# Side-chain swaps in a nanobody against ribosomal protein bS16

The target was small ribosomal subunit protein bS16 from Gammaproteobacteria.

Target sequence: MVKIRLARYGNKKRPFYKIVAADSRFSRDGRFIEQLGYFNPLSKDITTSLQININRIIYWKQNGAQISDRSNKLIKLFKKNKATL

Starting nanobody, numbered sequentially along the chain: EVQLVESGGGLVQAGGSLRLFCAASGFTFSDSTMAWLRQAPGKRREWVADIYINGFALYADSVKDRFTISRDNAKNTVSLQMNSLKPEDTAIYFCARERDVPGVVYISDDEAYDYWGQGTQVTVSS

This is the structural model for those sequences.
């Protein structure tokens, strides 16, 4: 089963996250199928802190992928910011 | 030893407010992403909010605009201000620390956290 999830990257003081499509069988080994975007919570500019390939989100969702709650919130936030400009 | 101790829970009328606190010890608090999760009777544990090391916060849709997460790195505390409480907010609320293992992909959101408090009960009456 494929899930859309956050993967933690960076180091302790400089975390950032990738939004990924991952097979649930690849648990904890860092492998994923496709990077769908990124989230850098430390960036001061919202346009550089969050980028998501919405078309690939739609593709995986149509193919039965589940989306984690944190990923879903970031997707909604990205769509909201894009809708305002 | 890592310890997270929640407090501030209680019984409150619908529409009321509560403030939860989490006291952290045994690790470098200012380097850790912290969270609140909750578990209602008969339900799975649900993510409520994250707070990142720079104070940026992310909220579940169910609590957006009603709850505010904050942190005080000088006191090693995380707070959750809960306003406009609803009966569906009734749950045990847990303070949690995000795992700091780069490159690991966790199956569920609750697997992203490695330490949890004992929890504090919040009950919202109608």

All structures here were computed, and each statement about binding is a prediction drawn from a modeled interface rather than a measurement.

1. The first candidate carried the binder swaps Y52V and Y106E and was predicted to impair binding. In the template, the best design so far, Y52 in CDR2 lay against target Y17, F39 and P41, while the backbone of Y106 in CDR3 hydrogen-bonded to target R5. The candidate could not be placed reliably. Valine may have been too small for that aromatic patch, but neither swap was tested alone.

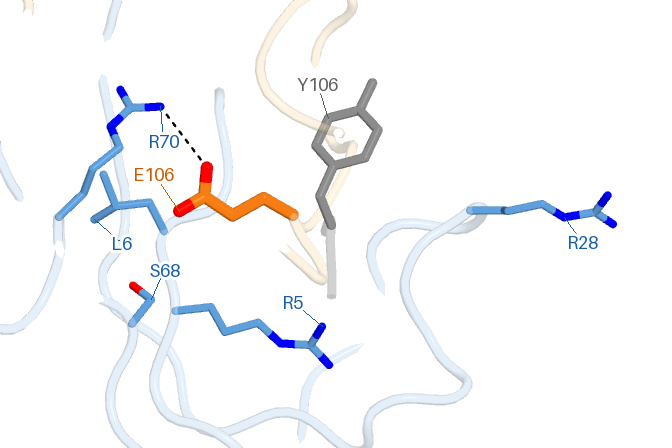
Y106E near target R5, L6, R28, S68 and R70, with the old side chain gray, the new one orange and target residues blue. These views use one predicted model apiece and draw its polar contacts as dashes; some don't hold up in repeat predictions, and the text doesn't count them.

2. Y59F with S108T left predicted binding about the same, and the template stayed. In CDR2, F59 gained a backbone hydrogen bond to target K73, while CDR3 position 108 only grazed target R5 with either side chain. Binder D109 lost its salt bridge to target R70, so a gain and a loss may have canceled.

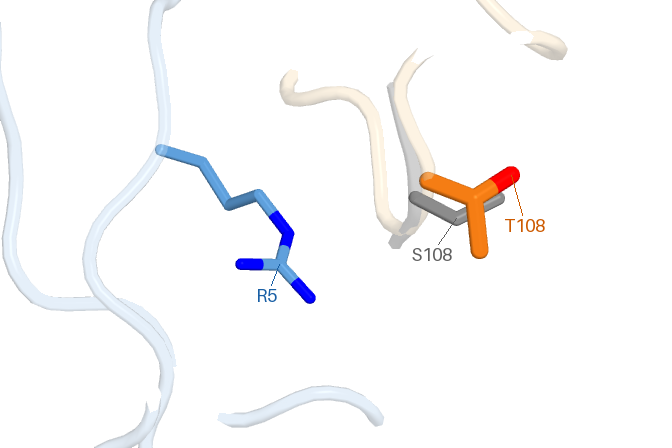
S108T beside target R5.

3. For D31K with D109S, the predicted effect was strongly negative. D31 in CDR1 had rested against target K12 and K13. D109 in CDR3 had paired with target R70 and hydrogen-bonded to the backbone of target D69 and R70. No dependable complex emerged. Both swaps removed negative charge beside basic target residues, a plausible shared cause.

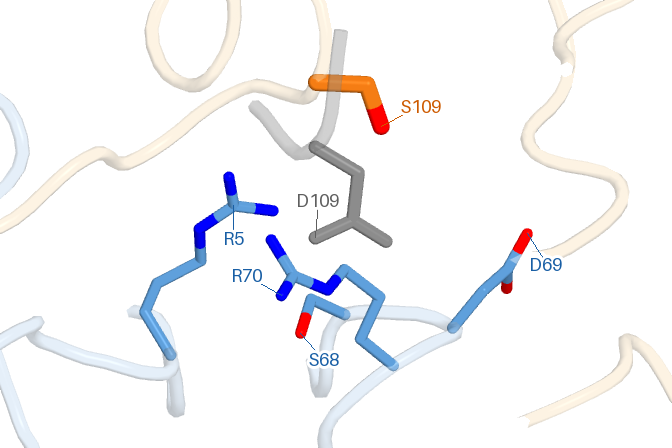
D109S with target R5, S68, D69 and R70.

4. N54W alone was predicted to impair binding. This CDR2 asparagine had sat against target L42, and with tryptophan the binder found no convincing placement. Although a leucine neighbor can suit a hydrophobic partner, the large ring may not have fitted here.

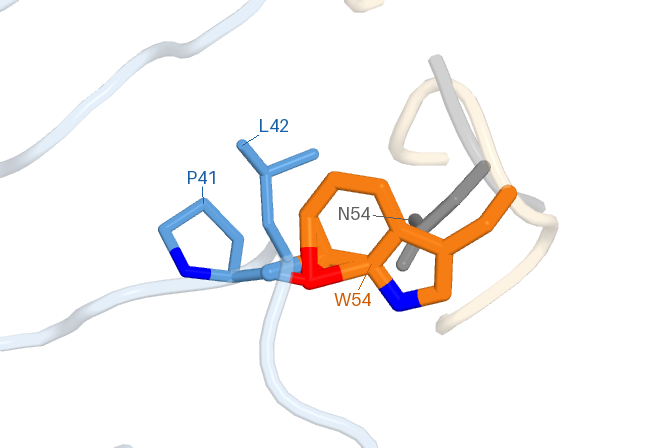
N54W near target P41 and L42.

5. Combining F56W and D109Q was predicted to impair binding severely. F56 in CDR2 had leaned on target F39, and tryptophan added bulk there. Glutamine at 109 lengthened the side chain and removed the charge facing target R70. The modeled complex was too uncertain to show which change mattered.

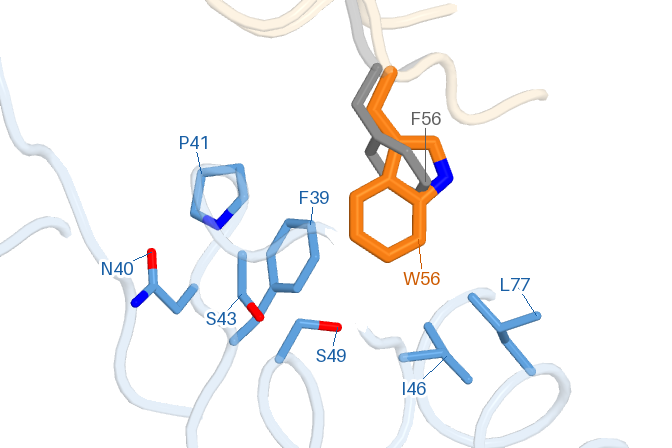
F56W among target residues including F39, P41, S43 and L77.

6. The single swap D50Y had a strongly negative predicted effect. D50 in CDR2 had formed a salt bridge with target R70, and the tyrosine candidate had no reliable binding position. Crowding by the ring, loss of the charge, or both could have been responsible.

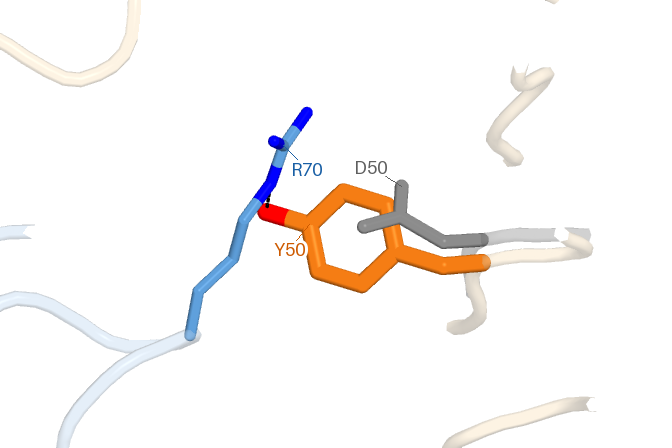
D50Y beside target R70.

7. I53Q and F56N, both in CDR2, were together predicted to improve binding. I53 had touched target K13 and L42, whereas Q53 hydrogen-bonded to the target backbone at K12 and lay against K13 and P15. N56 exchanged the contact with target F39 for a hydrogen bond to the backbone of target P41. Binder N54 gained a bond to the backbone of target L42, although binder I107 lost its backbone bond to target K3. Amide side chains seemed to suit this accessible stretch of backbone, and both swaps entered the template.

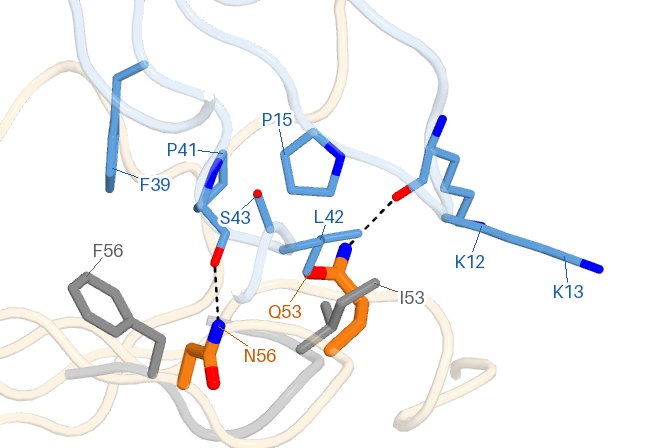
I53Q and F56N with target K12, K13, P15, F39, P41, L42 and S43.

8. The predicted effect of P102I with I107E, both in CDR3, was positive. Proline had only skimmed target R8, Y9 and G10, while isoleucine settled against Y9. I107 had rested on target R5 and S27; glutamate made a salt bridge with target K3 and a backbone hydrogen bond to R5. Either the hydrophobic contact or the charge pair could have helped, and both were carried forward.

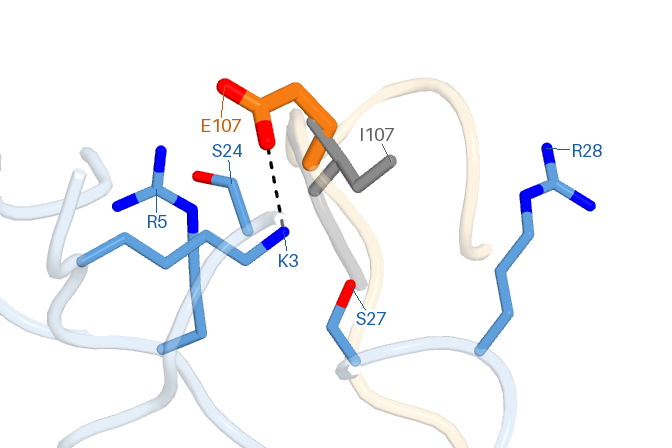
I107E with target K3, R5, S24, S27 and R28.

9. N54I with I102D was predicted to impair binding greatly. I54 still touched target L42, but its side chain could not hydrogen-bond to the backbone there. D102 gave up the packing against target Y9 without forming a salt bridge to nearby R8. New CDR3 backbone bonds to target L6 and R8 apparently did not offset these and other losses.

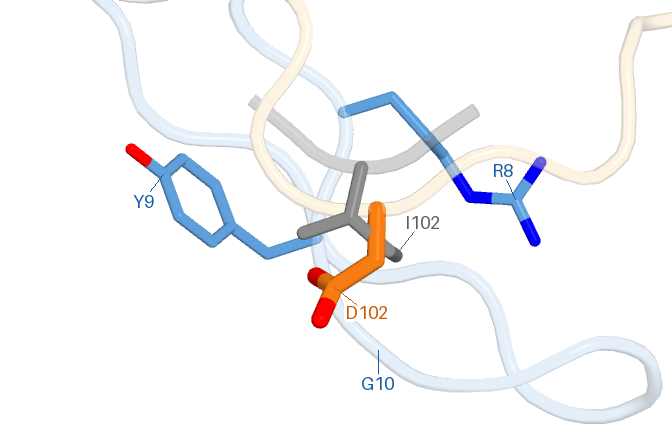
I102D near target R8, Y9 and G10.

10. Pairing N54Y with D100E gave a strongly negative predicted effect. Tyrosine kept contact with target L42 but lost the hydrogen bond, while CDR3 position 100 lay against target K12 with either acid. The pair could not be separated, yet tryptophan, isoleucine and tyrosine together suggested that position 54 preferred a small polar residue.

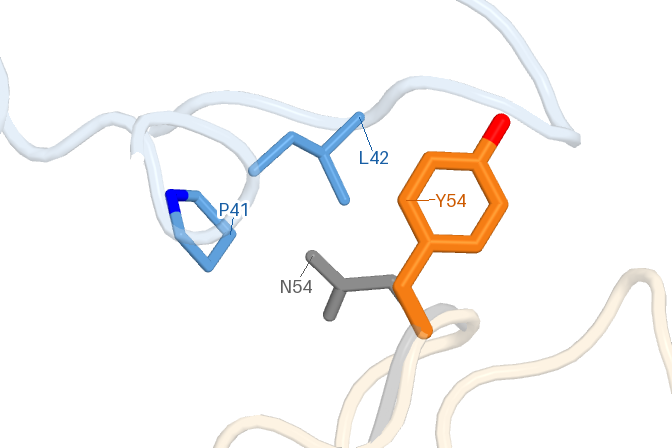
N54Y beside target P41 and L42.

11. R99K in CDR3 was predicted to improve binding and joined the template. The backbone of R99 had hydrogen-bonded to target R8, which lysine only brushed. Elsewhere, binder E111 gained a salt bridge with target R28, and binder D50 lost its own with target R70. The benefit was probably indirect: R99 had been near target R28 in the starting model, and lysine may have left R28 freer to pair with E111.

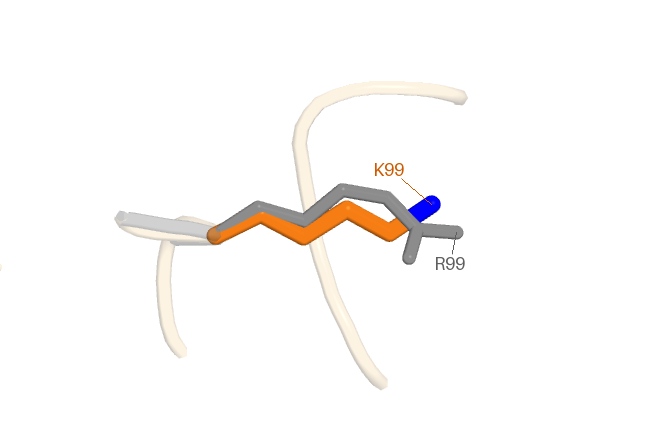
R99K, with no target residue close enough to be drawn.

12. For E111A, the predicted effect was negative. Alanine removed the CDR3 salt bridge to target R28 and made no lasting contact itself. Binder E98 also lost its bridge to target R70, and binder V105 its hydrogen bonds to target S27. Although binder D50 paired with R70 again, the result supported a role for the acid at 111.

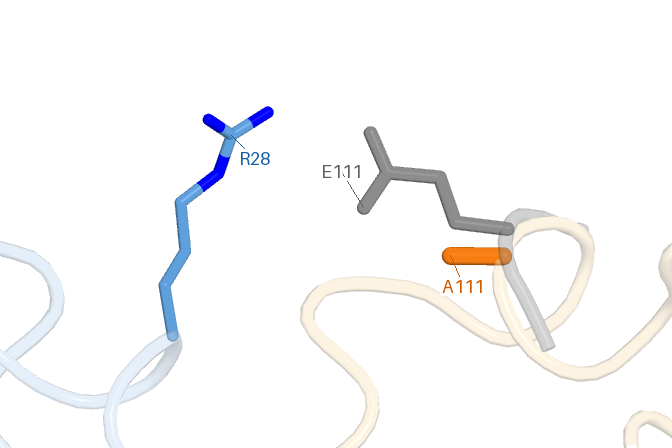
E111A beside target R28.

13. D50E with E98W was predicted to impair binding sharply. D50 had only marginal contact with target R70 in this template, but E98 in CDR3 bridged target R8 and R70 and hydrogen-bonded to target Y17. The candidate yielded no trustworthy complex. Losing that well-connected acid was a likely cause, though a longer side chain at 50 may have contributed.

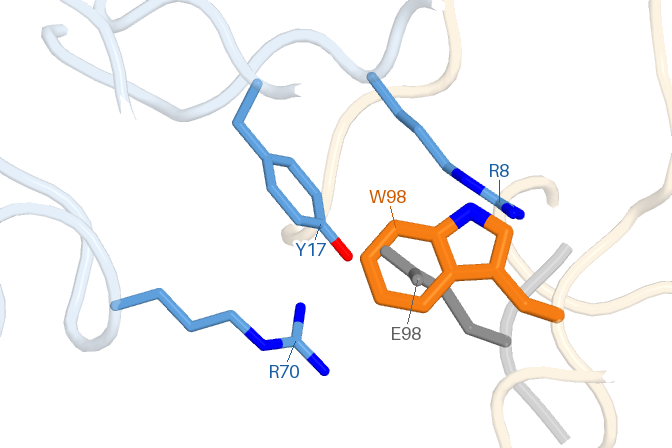
E98W with target R8, Y17 and R70.

14. The CDR3 swaps D109Y and A112W had a large negative predicted effect. D109 had hydrogen-bonded to target S68 and the backbone of D69 and R70, besides pairing with the R70 side chain, which binder A112 scarcely reached. No reliable placement was found. Two large rings may have crowded this site while removing its polar anchor.

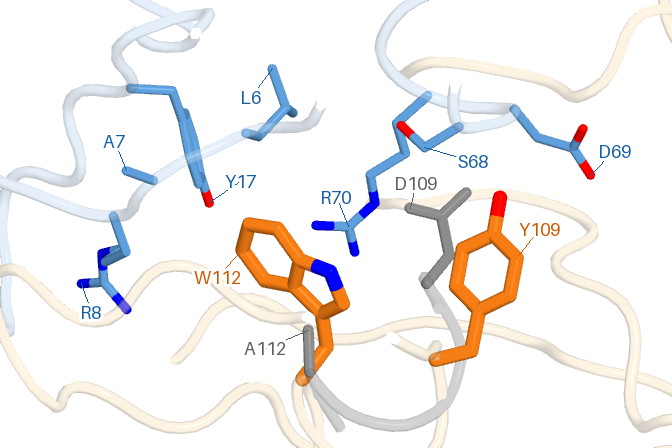
D109Y and A112W among target residues including R8, Y17, S68, D69 and R70.

15. V104K with A112Y was predicted to impair binding. Lysine, like valine, made only glancing contacts around target R8 and R28. Y112 lay against target L6 and R70 and hydrogen-bonded to the L6 backbone. However, binder V105 lost contact with target V20 and a backbone bond to target S27, and binder D109 lost its bond to target S68, suggesting that added bulk had displaced CDR3.

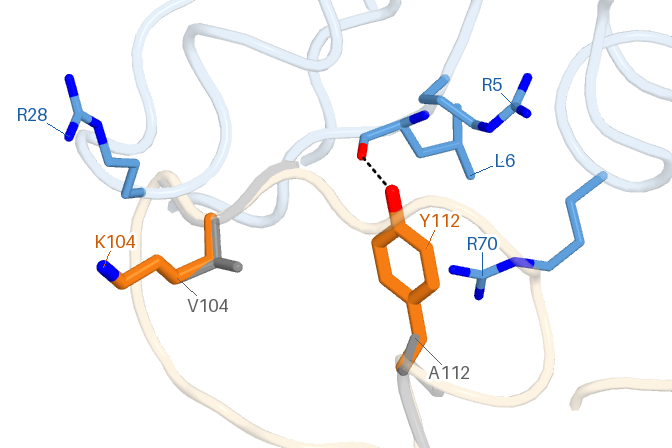
V104K and A112Y with target R5, L6, R28 and R70.

16. On its own, V104W had a strongly negative predicted effect. Where valine had touched lightly, tryptophan pressed against target R28, and its backbone bonded to that of target R8. Again binder V105 lost target V20 and a bond to S27, and binder D109 lost its bond to target S68. A larger residue at 104 seemed to cost its neighbors their fit.

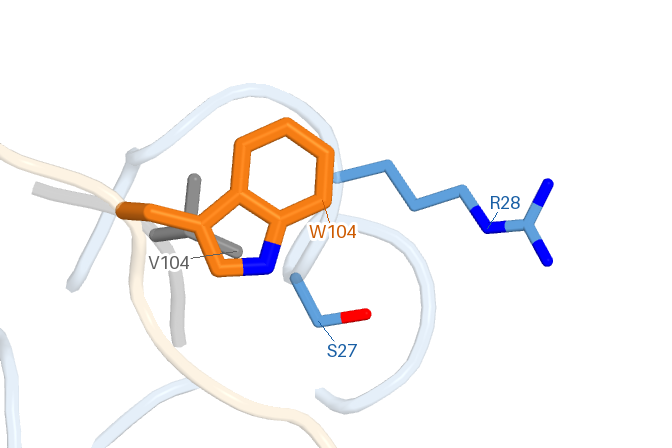
V104W near target S27 and R28.

17. D31W with S108E was predicted to impair binding markedly. W31 lay against target K12 and K13 as aspartate had, but without a complementary charge. E108 formed a salt bridge with target K3, where serine had only grazed target R5. Binder Q53, Y59 and D109 lost contacts while new salt bridges appeared elsewhere, so the contacts did not readily explain so large a decline.

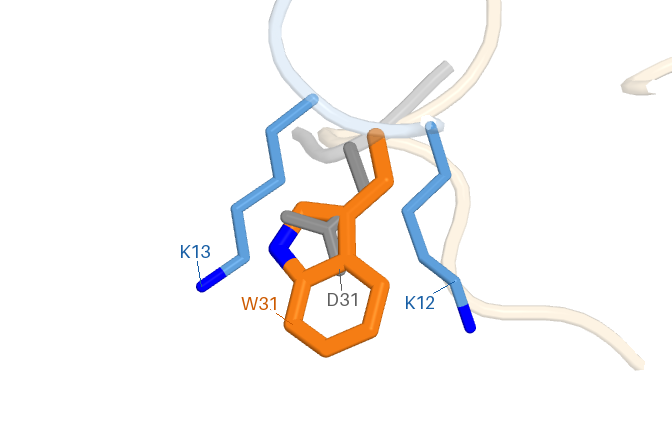
D31W beside target K12 and K13.

18. The predicted effect of N56V with D109H was strongly negative. Valine could not keep asparagine's hydrogen bonds to the backbone of target P41 and S43. Histidine still touched target R70 but lost the salt bridge and the hydrogen bonds along target S68 to R70. Binder N54 and Y113 lost hydrogen bonds too, so both polar networks had probably suffered.

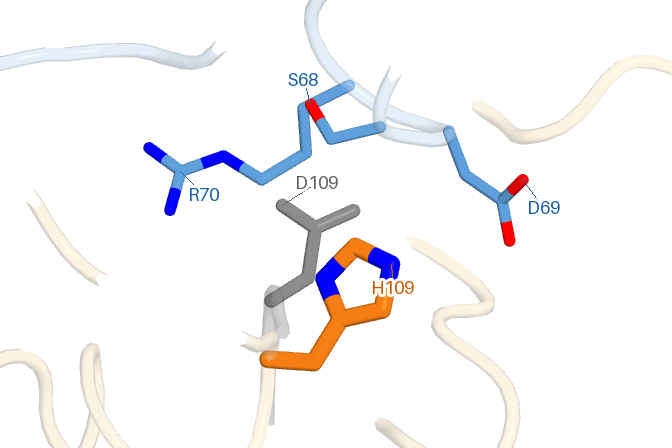
D109H with target S68, D69 and R70.

19. S32Y with A57T was predicted to impair binding severely. In CDR1, tyrosine made fuller contact with target K12 than serine had, while CDR2 position 57 had no steady contact before or after. Binder V105 and Y106 lost backbone bonds to target S27 and R5, respectively. An indirect shift in CDR3 was possible, but the local contacts gave no explanation.

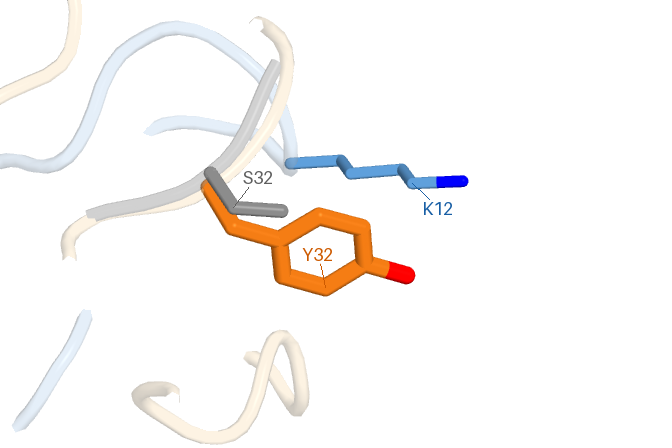
S32Y beside target K12.

The best design was candidate 11, which carried I53Q, F56N, R99K, P102I and I107E. It had a confidently modeled interface and was predicted to bind far better than the starting nanobody.

Final sequence: EVQLVESGGGLVQAGGSLRLFCAASGFTFSDSTMAWLRQAPGKRREWVADIYQNGNALYADSVKDRFTISRDNAKNTVSLQMNSLKPEDTAIYFCAREKDVIGVVYESDDEAYDYWGQGTQVTVSS

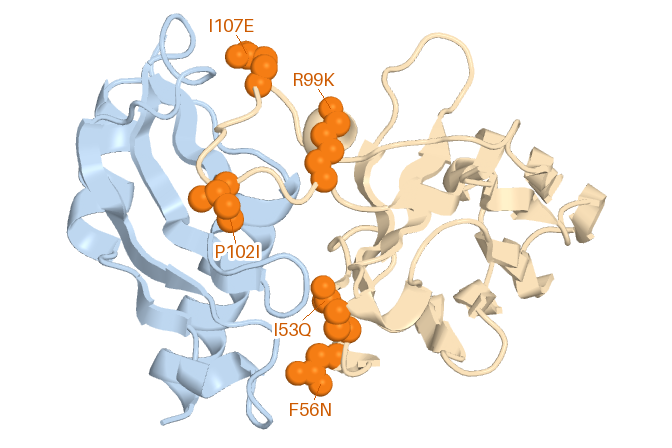
The whole final complex, with the target pale blue, the binder pale orange and side chains that differ from the start as orange spheres.

Overall, the predictions favored well-placed acids facing this basic target: binder E98 at target R8 and R70, D109 at target S68 to R70, E107 at target K3, and E111 at target R28, with lysine preferred to arginine at binder position 99. Of these acids, only E111 was tested in isolation. In CDR2, they favored the amides Q53, N54 and N56, which hydrogen-bonded to the target backbone.

The favored design also kept aromatic or aliphatic side chains for packing. Binder Y52 met target Y17, F39 and P41, binder I102 met target Y9, and binder V105 met target V20 and A22. Binder W47 and L58 lay along the target helix around K73.

The predictions disfavored bulky replacements at binder positions 50, 54 and 104 and, on the evidence of paired swaps only, aromatic rings at 112 or loss of the acids at 31, 98 and 109. They also tended to disfavor new contacts that came at the expense of the CDR3 backbone bonds to target S27 and R5.